Q: The target is a DUF433 domain-containing protein from the Bacteroidota/Chlorobiota group: MNYGAINIDYETMGGTPVFTGTRVPIQTLFDYIEGGDDLNEFLDDYPTVLKEVAIQVLEMAKKTLTNEKMLYENFAG

The starting binder is an antibody Fv, numbered sequentially along each chain: VH: QVQLVQSGAEVKKPGASVKVSCKASGYTFTDFDIHWVRQAPGQGLEWMGYIRPESGKTKYNEKFRGKATMTSDTSASTAYMELSSLRSDDTAVYYCARQDPERMVMDYWGQGTTVTVSS VL: DIVMTQSPSTLSASVGDRVTITCKASQDIHQLLAWYQQKPGKAPKLLISDISSLQSGVPSRFSGSGSGTEFTLTISSLQPDDFATYFCQQYYRPPSTFGQGTKLEIK

A model of the two together, with the target as the first chain:
């Protein structure tokens, strides 16, 4: 299943969401940021992830988190 | 034919330095990172860090920061690792390995370079 | 750092046996686990990547399985060439780390 910048392939990565065209988990970007590293450090360590694709993932997260309806539907309660 | 050929064994005294070379052939050197892995006698494998020859970018395991310096010479298709201020517990076999950037695994390894530090 | 713990440390077995080596990660490493074989005096050889993907040229008697934090390497019918030390490796996050190794010895 492909969601633009995010891909899920049950046969190769066991259904782990990855950056499209790579084997790099989406979780890794957030682990870097949460650990105090910046986007450039992440991109340096995972060169198969294009900057544009990483920004698309951040934009998807931003869109969800700054939309009142999406927040209510996904995180309320 | 992908091949990584390392420099020969070294015997050093404490406090000295050593520079190990890793010459690559059979592929485009700048397309792959070179990782360094150490194995102390009778012990397991320890990742030391990598160099990306394309840019000169390095990343070190914190345990080896200040101990190891990784460089490369793209015109010679050769990576280097220098160990400084040698101590007896730096005695080990040091391997270079090529990392496949798409699969992120070390698919080809050098034969290893034994560094012995003795007083 | 992500700690990789292998068990057992040493395994004695006979030709033809089915053997299983276990590797545990201190946190979820997703699918990013490899297995290596090392014979004395030789460099490690990649056997398996992404938990279960066999490297080209590796005999089909080798298999890998697991998910999340717990992984196994299985040799279905041990051959003389299989007596070696085996290491798991996580490559999910730097520093990349290896298990301490499992030495597979002839009984």

What does the site look like?

A: The target's helices supply Gln27, Thr28, Asp31, Tyr32 and the acidic Glu41, Asp44 and Asp45. Its loops add Met13, Thr16, Val18, Arg23, Val24, Pro25, Tyr46, Pro47 and Thr48. The interfaces here are computer models, and all effects on binding are predicted from them, not measured.

Q: In the first round, is light D50R bad news for binding?

A: No, the prediction is neutral, so the start remains the running best. In CDR-L2, Asp50 forms a salt bridge with target Arg23. Arginine puts a like charge there instead, but packs against target Met13 and Arg23 and hydrogen-bonds to the Thr12 backbone. Elsewhere, heavy Lys57 gains a bridge to target Asp44, while heavy Arg103 nears the positive Arg23. Gains and losses may cancel.

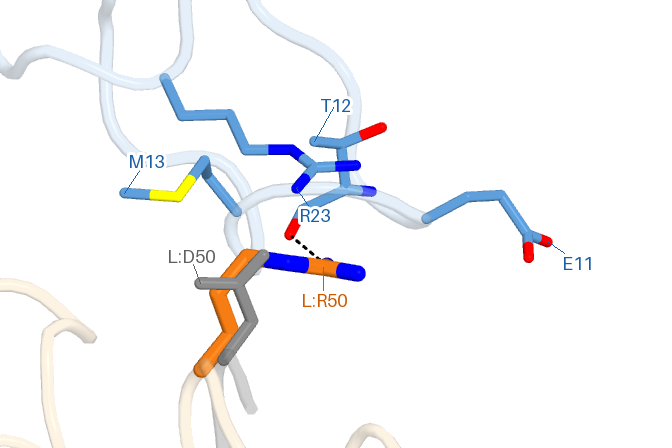
Light D50R, with the old side chain gray, the new one orange, and target Thr12, Met13 and Arg23 blue. The close-ups each come from a single predicted structure, whose polar contacts are dashed; the text counts only contacts that most of the models share.

Q: How does heavy P101S compare with the running best?

A: It probably underperforms and is dropped. Pro101 in CDR-H3 only grazes target Thr48, and the serine cannot be placed reliably. Proline may help shape the loop, but the contacts do not explain the loss.

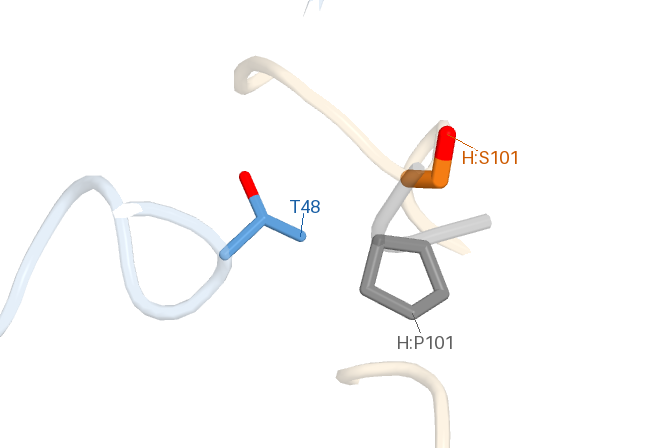
Heavy P101S beside target Thr48.

Q: In short, what is the expected effect of heavy Y50Q?

A: Essentially none is expected, and tyrosine stays. Tyr50 in CDR-H2 hydrogen-bonds to target Asp45, whereas glutamine finds no lasting partner. New links may compensate: heavy Lys57 bridges to target Asp44, and light His30 hydrogen-bonds to target Gln27.

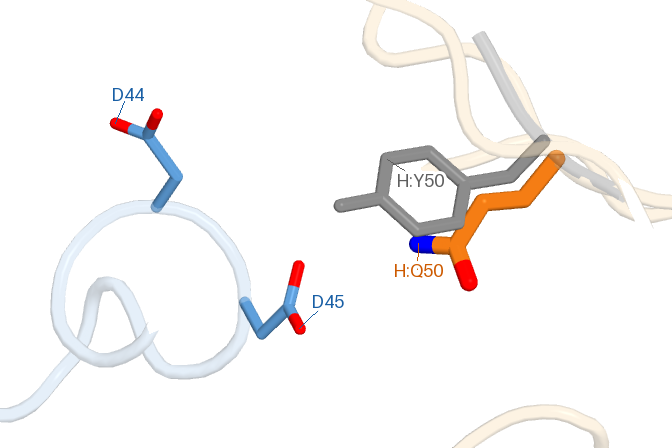
Heavy Y50Q with target Asp44 and Asp45.

Q: Does light Q31F spell trouble for binding?

A: No, predicted binding rises, and this becomes the running best. Gln31 in CDR-L1 rests against target Met13 alone, while phenylalanine also reaches Thr16, Val18 and Arg23. Its broad ring plausibly covers the nonpolar parts of this loop surface. Nearby, light His30 trades packing against target Pro25 and Gln27 for a hydrogen bond to Gln27, and light Leu32 loses touch with Met13.

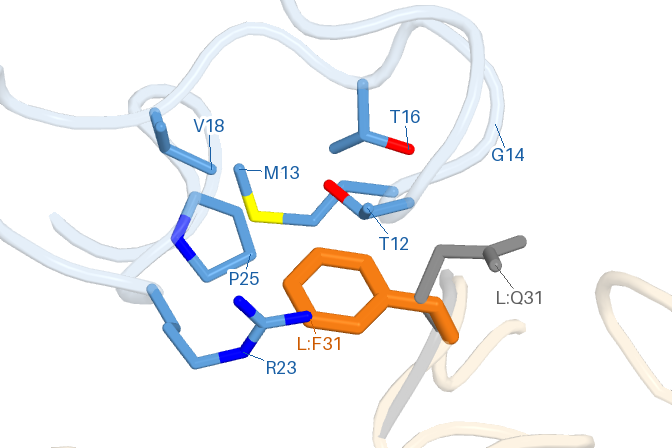
Light Q31F among target Met13, Thr16, Val18 and Arg23.

Q: How does heavy E102S measure up to the running best?

A: It probably matches it and is not kept. Glutamate and serine at this CDR-H3 position both merely brush target Arg23 and Thr48, so the negative charge seems to contribute little.

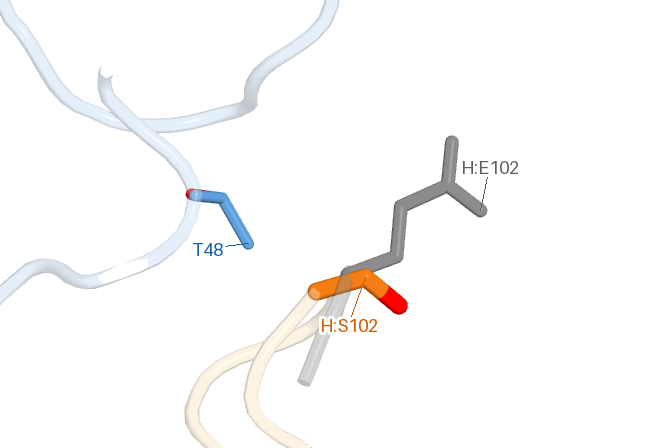
Heavy E102S near target Thr48.

Q: What should we expect from heavy P101L?

A: No real change in predicted binding, so proline stays. Leucine lies against target Pro47, where proline only skims Thr48, yet the added contact brings no clear benefit. Since serine fares worse, this position may prefer a nonpolar residue.

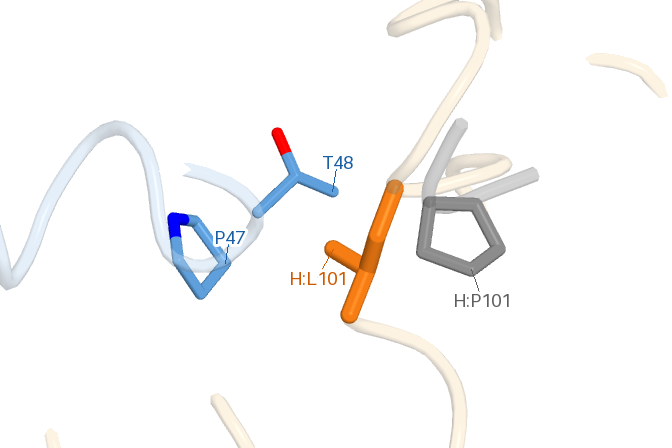
Heavy P101L with target Pro47 and Thr48.

Q: Is light R93L bad news?

A: No, good news: modelled binding improves, and Leu93 joins Phe31 in the running best. Going into this round, Arg93 in CDR-L3 just leans on target Asp31. Leucine contacts both Asp31 and Tyr32, while light Tyr92 settles against target Thr28 and light Pro94 against Tyr32. A compact hydrophobic side chain may let the whole loop sit better on this helix.

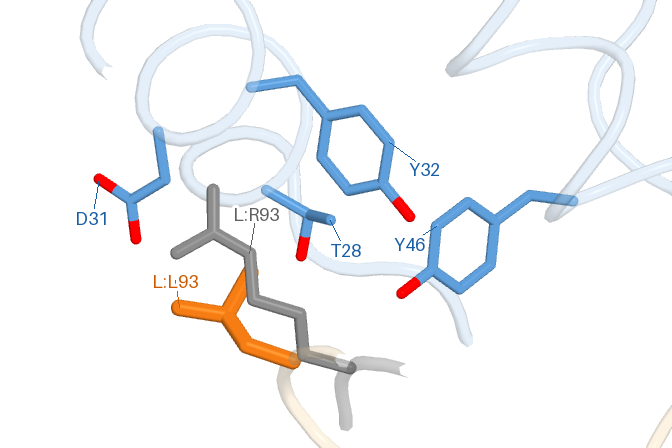
Light R93L with target Thr28, Asp31, Tyr32 and Tyr46.

Q: Where does light F31L stand against the running best?

A: It probably falls far below it, so phenylalanine stays. Leucine keeps target Met13 but gives up Thr16, Val18 and Arg23, and light His30 shifts its packing from target Thr16 to Gln27. Hydrophobicity alone appears insufficient: like the original glutamine, leucine lacks the ring's breadth.

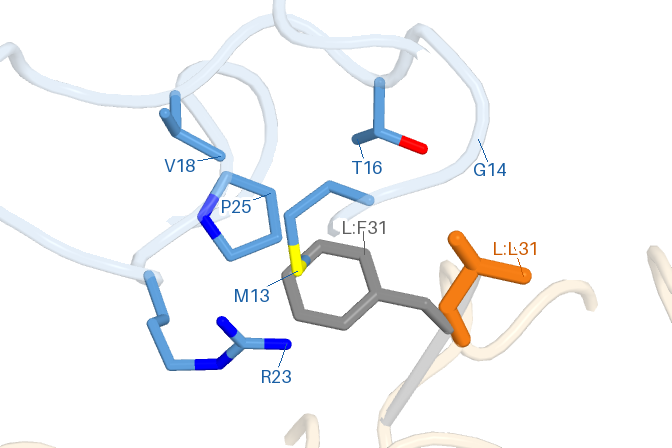
Light F31L among target Met13, Thr16, Val18 and Arg23.

Q: Briefly, what is light Y92K expected to do?

A: It is expected to diminish binding and is set aside. Tyr92 in CDR-L3 lies against target Pro25 and Thr28 and hydrogen-bonds to Asp31. Lysine keeps the backbone hydrogen bond to target Tyr46 and forms a salt bridge with Asp31, but loses the packing. The charge pair apparently cannot make up for the ring.

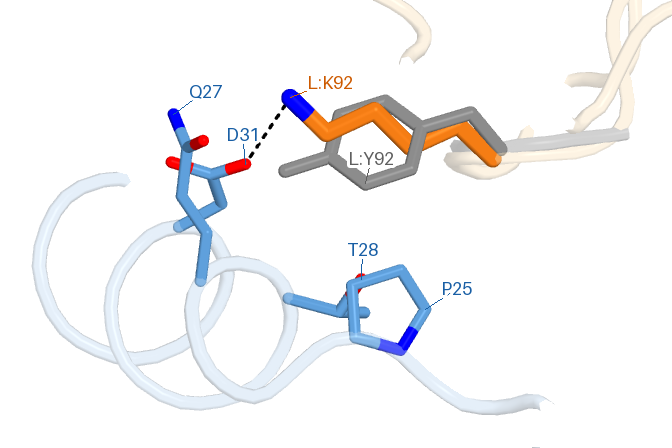
Light Y92K with target Pro25, Gln27, Thr28 and Asp31.

Q: Does light D50Y hurt binding?

A: Yes, predicted binding suffers badly, and aspartate stays. The salt bridge to target Arg23 gives way to simple packing against that residue, and a new contact between light Phe31 and target Pro25 does not rescue it. The lost bridge cannot be the whole explanation, because arginine is tolerated here in the starting design. Perhaps tyrosine lacks arginine's compensating contacts with target Thr12 and Met13.

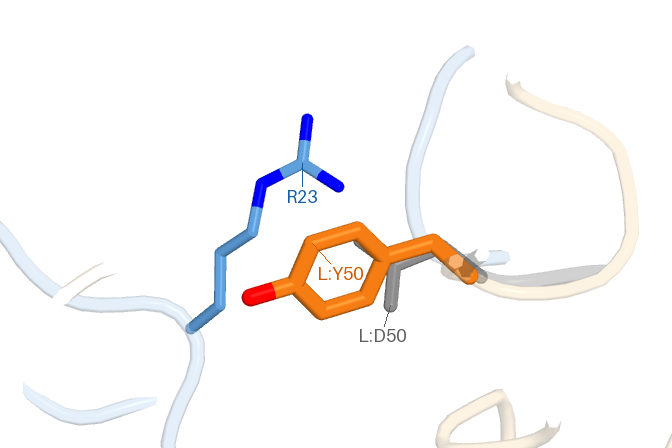
Light D50Y beside target Arg23.

Q: How does heavy K57R compare with the running best?

A: It probably outperforms it, and is carried forward with light Phe31 and Leu93. Lys57 in CDR-H2 forms a salt bridge with target Glu41 and rests against Asp44. Arginine preserves both and adds bridges to Asp44 and Asp45. Its wide guanidinium group can donate hydrogen bonds in several directions, which likely suits these clustered carboxylates.

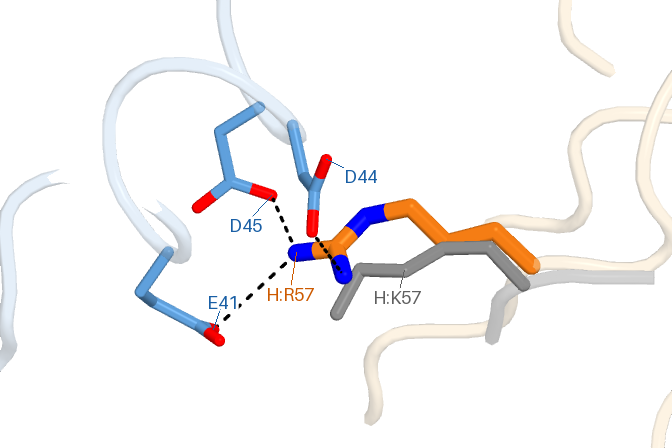
Heavy K57R with target Glu41, Asp44 and Asp45.

Q: What is the expected effect of heavy R103K?

A: Binding is expected to hold steady, and the replacement is not adopted. Either side chain at this CDR-H3 position hardly reaches target Arg23. With the charge conserved and so little contact, there seems little to change.

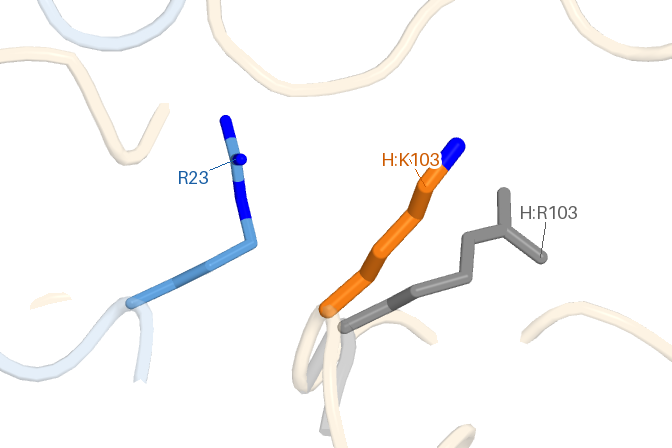
Heavy R103K near target Arg23.

Q: Is heavy R57S bad for binding?

A: Yes, computed binding weakens, so arginine remains. Serine makes no stable contact with the target, losing the bridges to Glu41, Asp44 and Asp45 and the packing against Asp44. It presumably lacks both the reach and the charge that lysine and arginine offer this patch.

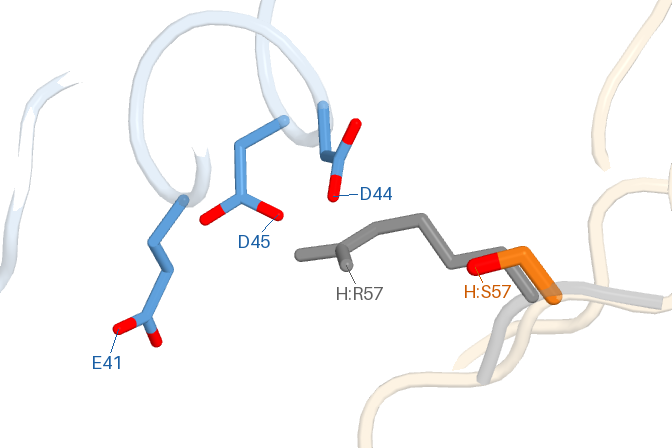
Heavy R57S with target Glu41, Asp44 and Asp45.

Q: How does heavy E102I fare against the running best?

A: It probably comes out level, and glutamate stays. Isoleucine, like glutamate, makes only glancing contact with target Arg23 and Thr48. Acidic, small polar and branched hydrophobic residues all behave alike here, suggesting a position at the edge of the interface.

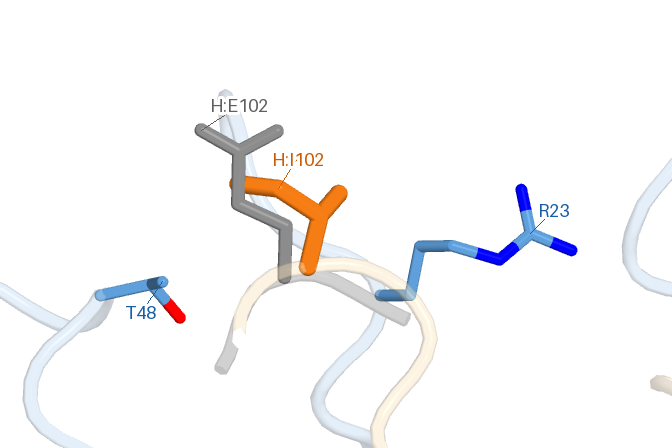
Heavy E102I near target Arg23 and Thr48.

Q: What should heavy R52K do to binding?

A: It is expected to diminish binding sharply and is rejected. Arg52 in CDR-H2 hydrogen-bonds to the backbone of target Asp44 and lies against Pro47. Lysine keeps only the hydrogen bond. Although heavy Tyr50 gains packing against target Asp45, heavy Arg57 loses its bridges to Glu41 and Asp45, and light His30 loses target Pro25. Arginine's shape may therefore help position its neighbours in a way that charge alone cannot.

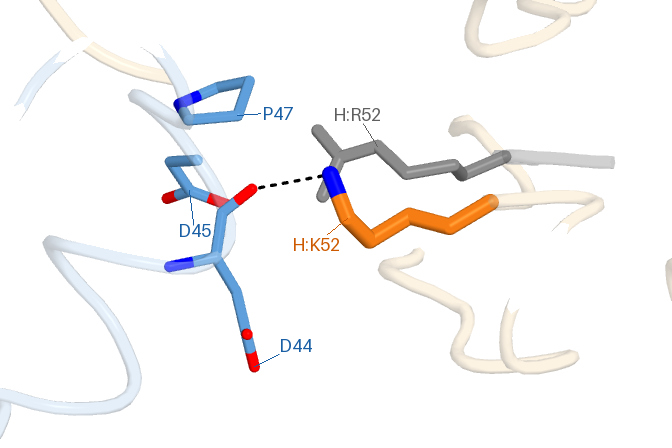
Heavy R52K with target Asp44, Asp45 and Pro47.

Q: Is light L32I bad news for binding?

A: Yes, binding is predicted to suffer, so leucine is retained. Both isomers at this CDR-L1 position touch target Pro25, and the contacts leave the difference unexplained. Isoleucine branches closer to the backbone and might fit less comfortably.

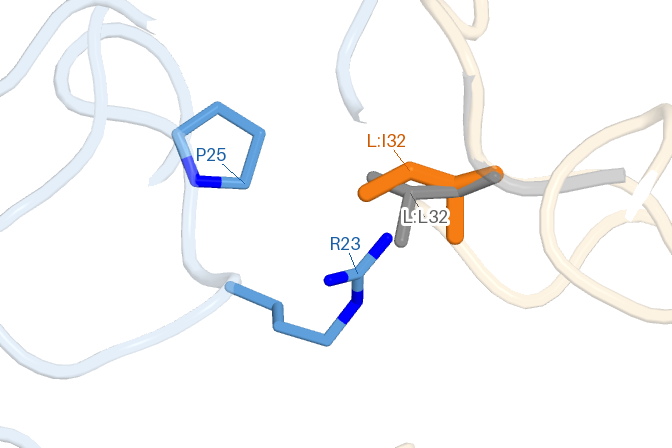
Light L32I beside target Arg23 and Pro25.

Q: How does light L93K rate against the running best?

A: It probably underperforms, and leucine stays. Leucine's contacts with target Asp31 and Tyr32 vanish, and lysine finds no steady partner despite the nearby acid. Light His30, Tyr92 and Pro94 also lose their packing against target Pro25, Thr28 and Tyr32, respectively. With both lysine and arginine trailing leucine, this spot seems to reward nonpolar packing over positive charge.

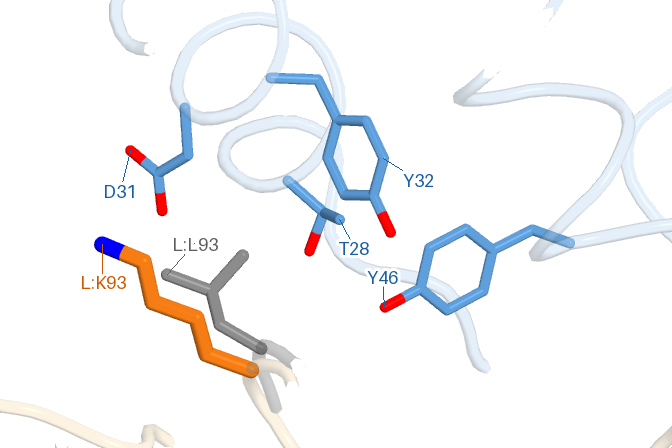
Light L93K with target Thr28, Asp31, Tyr32 and Tyr46.

Q: What effect is expected from light P94Y?

A: No appreciable effect is expected, so proline is kept. Pro94 in CDR-L3 touches target Tyr32. Tyrosine instead reaches target Asp45 and Tyr46, while light Leu93 loses its hold on Asp31 and Tyr32. This looks like one patch of contact exchanged for another.

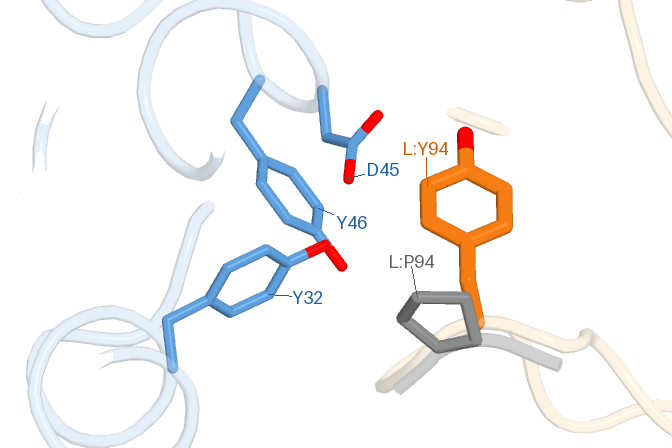
Light P94Y with target Tyr32, Asp45 and Tyr46.

Q: Which design comes out best overall?

A: The one carrying light Q31F + light R93L + heavy K57R. It is predicted to bind far better than the start, with a confidently modelled interface. Its sequence is: VH: QVQLVQSGAEVKKPGASVKVSCKASGYTFTDFDIHWVRQAPGQGLEWMGYIRPESGRTKYNEKFRGKATMTSDTSASTAYMELSSLRSDDTAVYYCARQDPERMVMDYWGQGTTVTVSS VL: DIVMTQSPSTLSASVGDRVTITCKASQDIHFLLAWYQQKPGKAPKLLISDISSLQSGVPSRFSGSGSGTEFTLTISSLQPDDFATYFCQQYYLPPSTFGQGTKLEIK

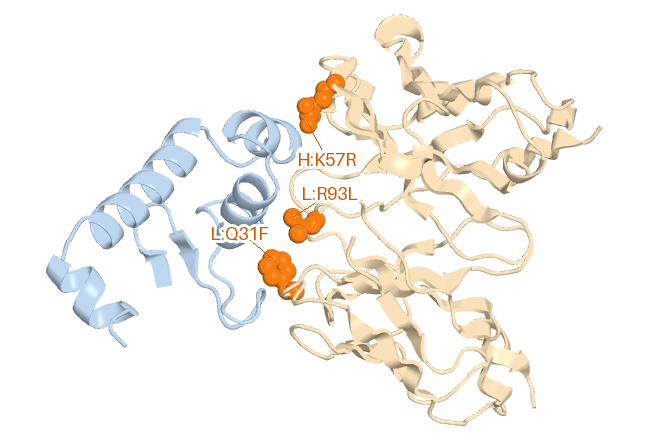
The whole final complex, with the target pale blue, the binder pale orange and the side chains that differ from the start as orange spheres.

Q: What does this target want from a binder?

A: At the target's acidic Glu41, Asp44 and Asp45, the predictions favor long, positive side chains, particularly arginine at heavy 52 and 57. Heavy Lys59 also bridges to this patch, and heavy Met104 lies against target Arg23, Val24 and Tyr46, though no replacement tests either.

On the light chain, they favor well-fitted packing: phenylalanine at 31 across target Met13, Thr16, Val18 and Arg23, leucine at 32 against Pro25, tyrosine at 92 by Pro25, Thr28 and Asp31, and leucine at 93 against Asp31 and Tyr32. Light Asp50 pairs with target Arg23, although arginine does about as well in the starting design.

They argue against leucine at light 31, isoleucine at light 32, tyrosine at light 50, positive residues in place of light Tyr92 or Leu93, lysine at heavy 52, and serine at heavy 57 or 101. Heavy 50, 102 and 103 and light 94 tolerate the replacements tried without gaining from them. At the positions that carry the interface, matching charge or hydrophobicity is not enough in these models: side-chain shape appears to matter too.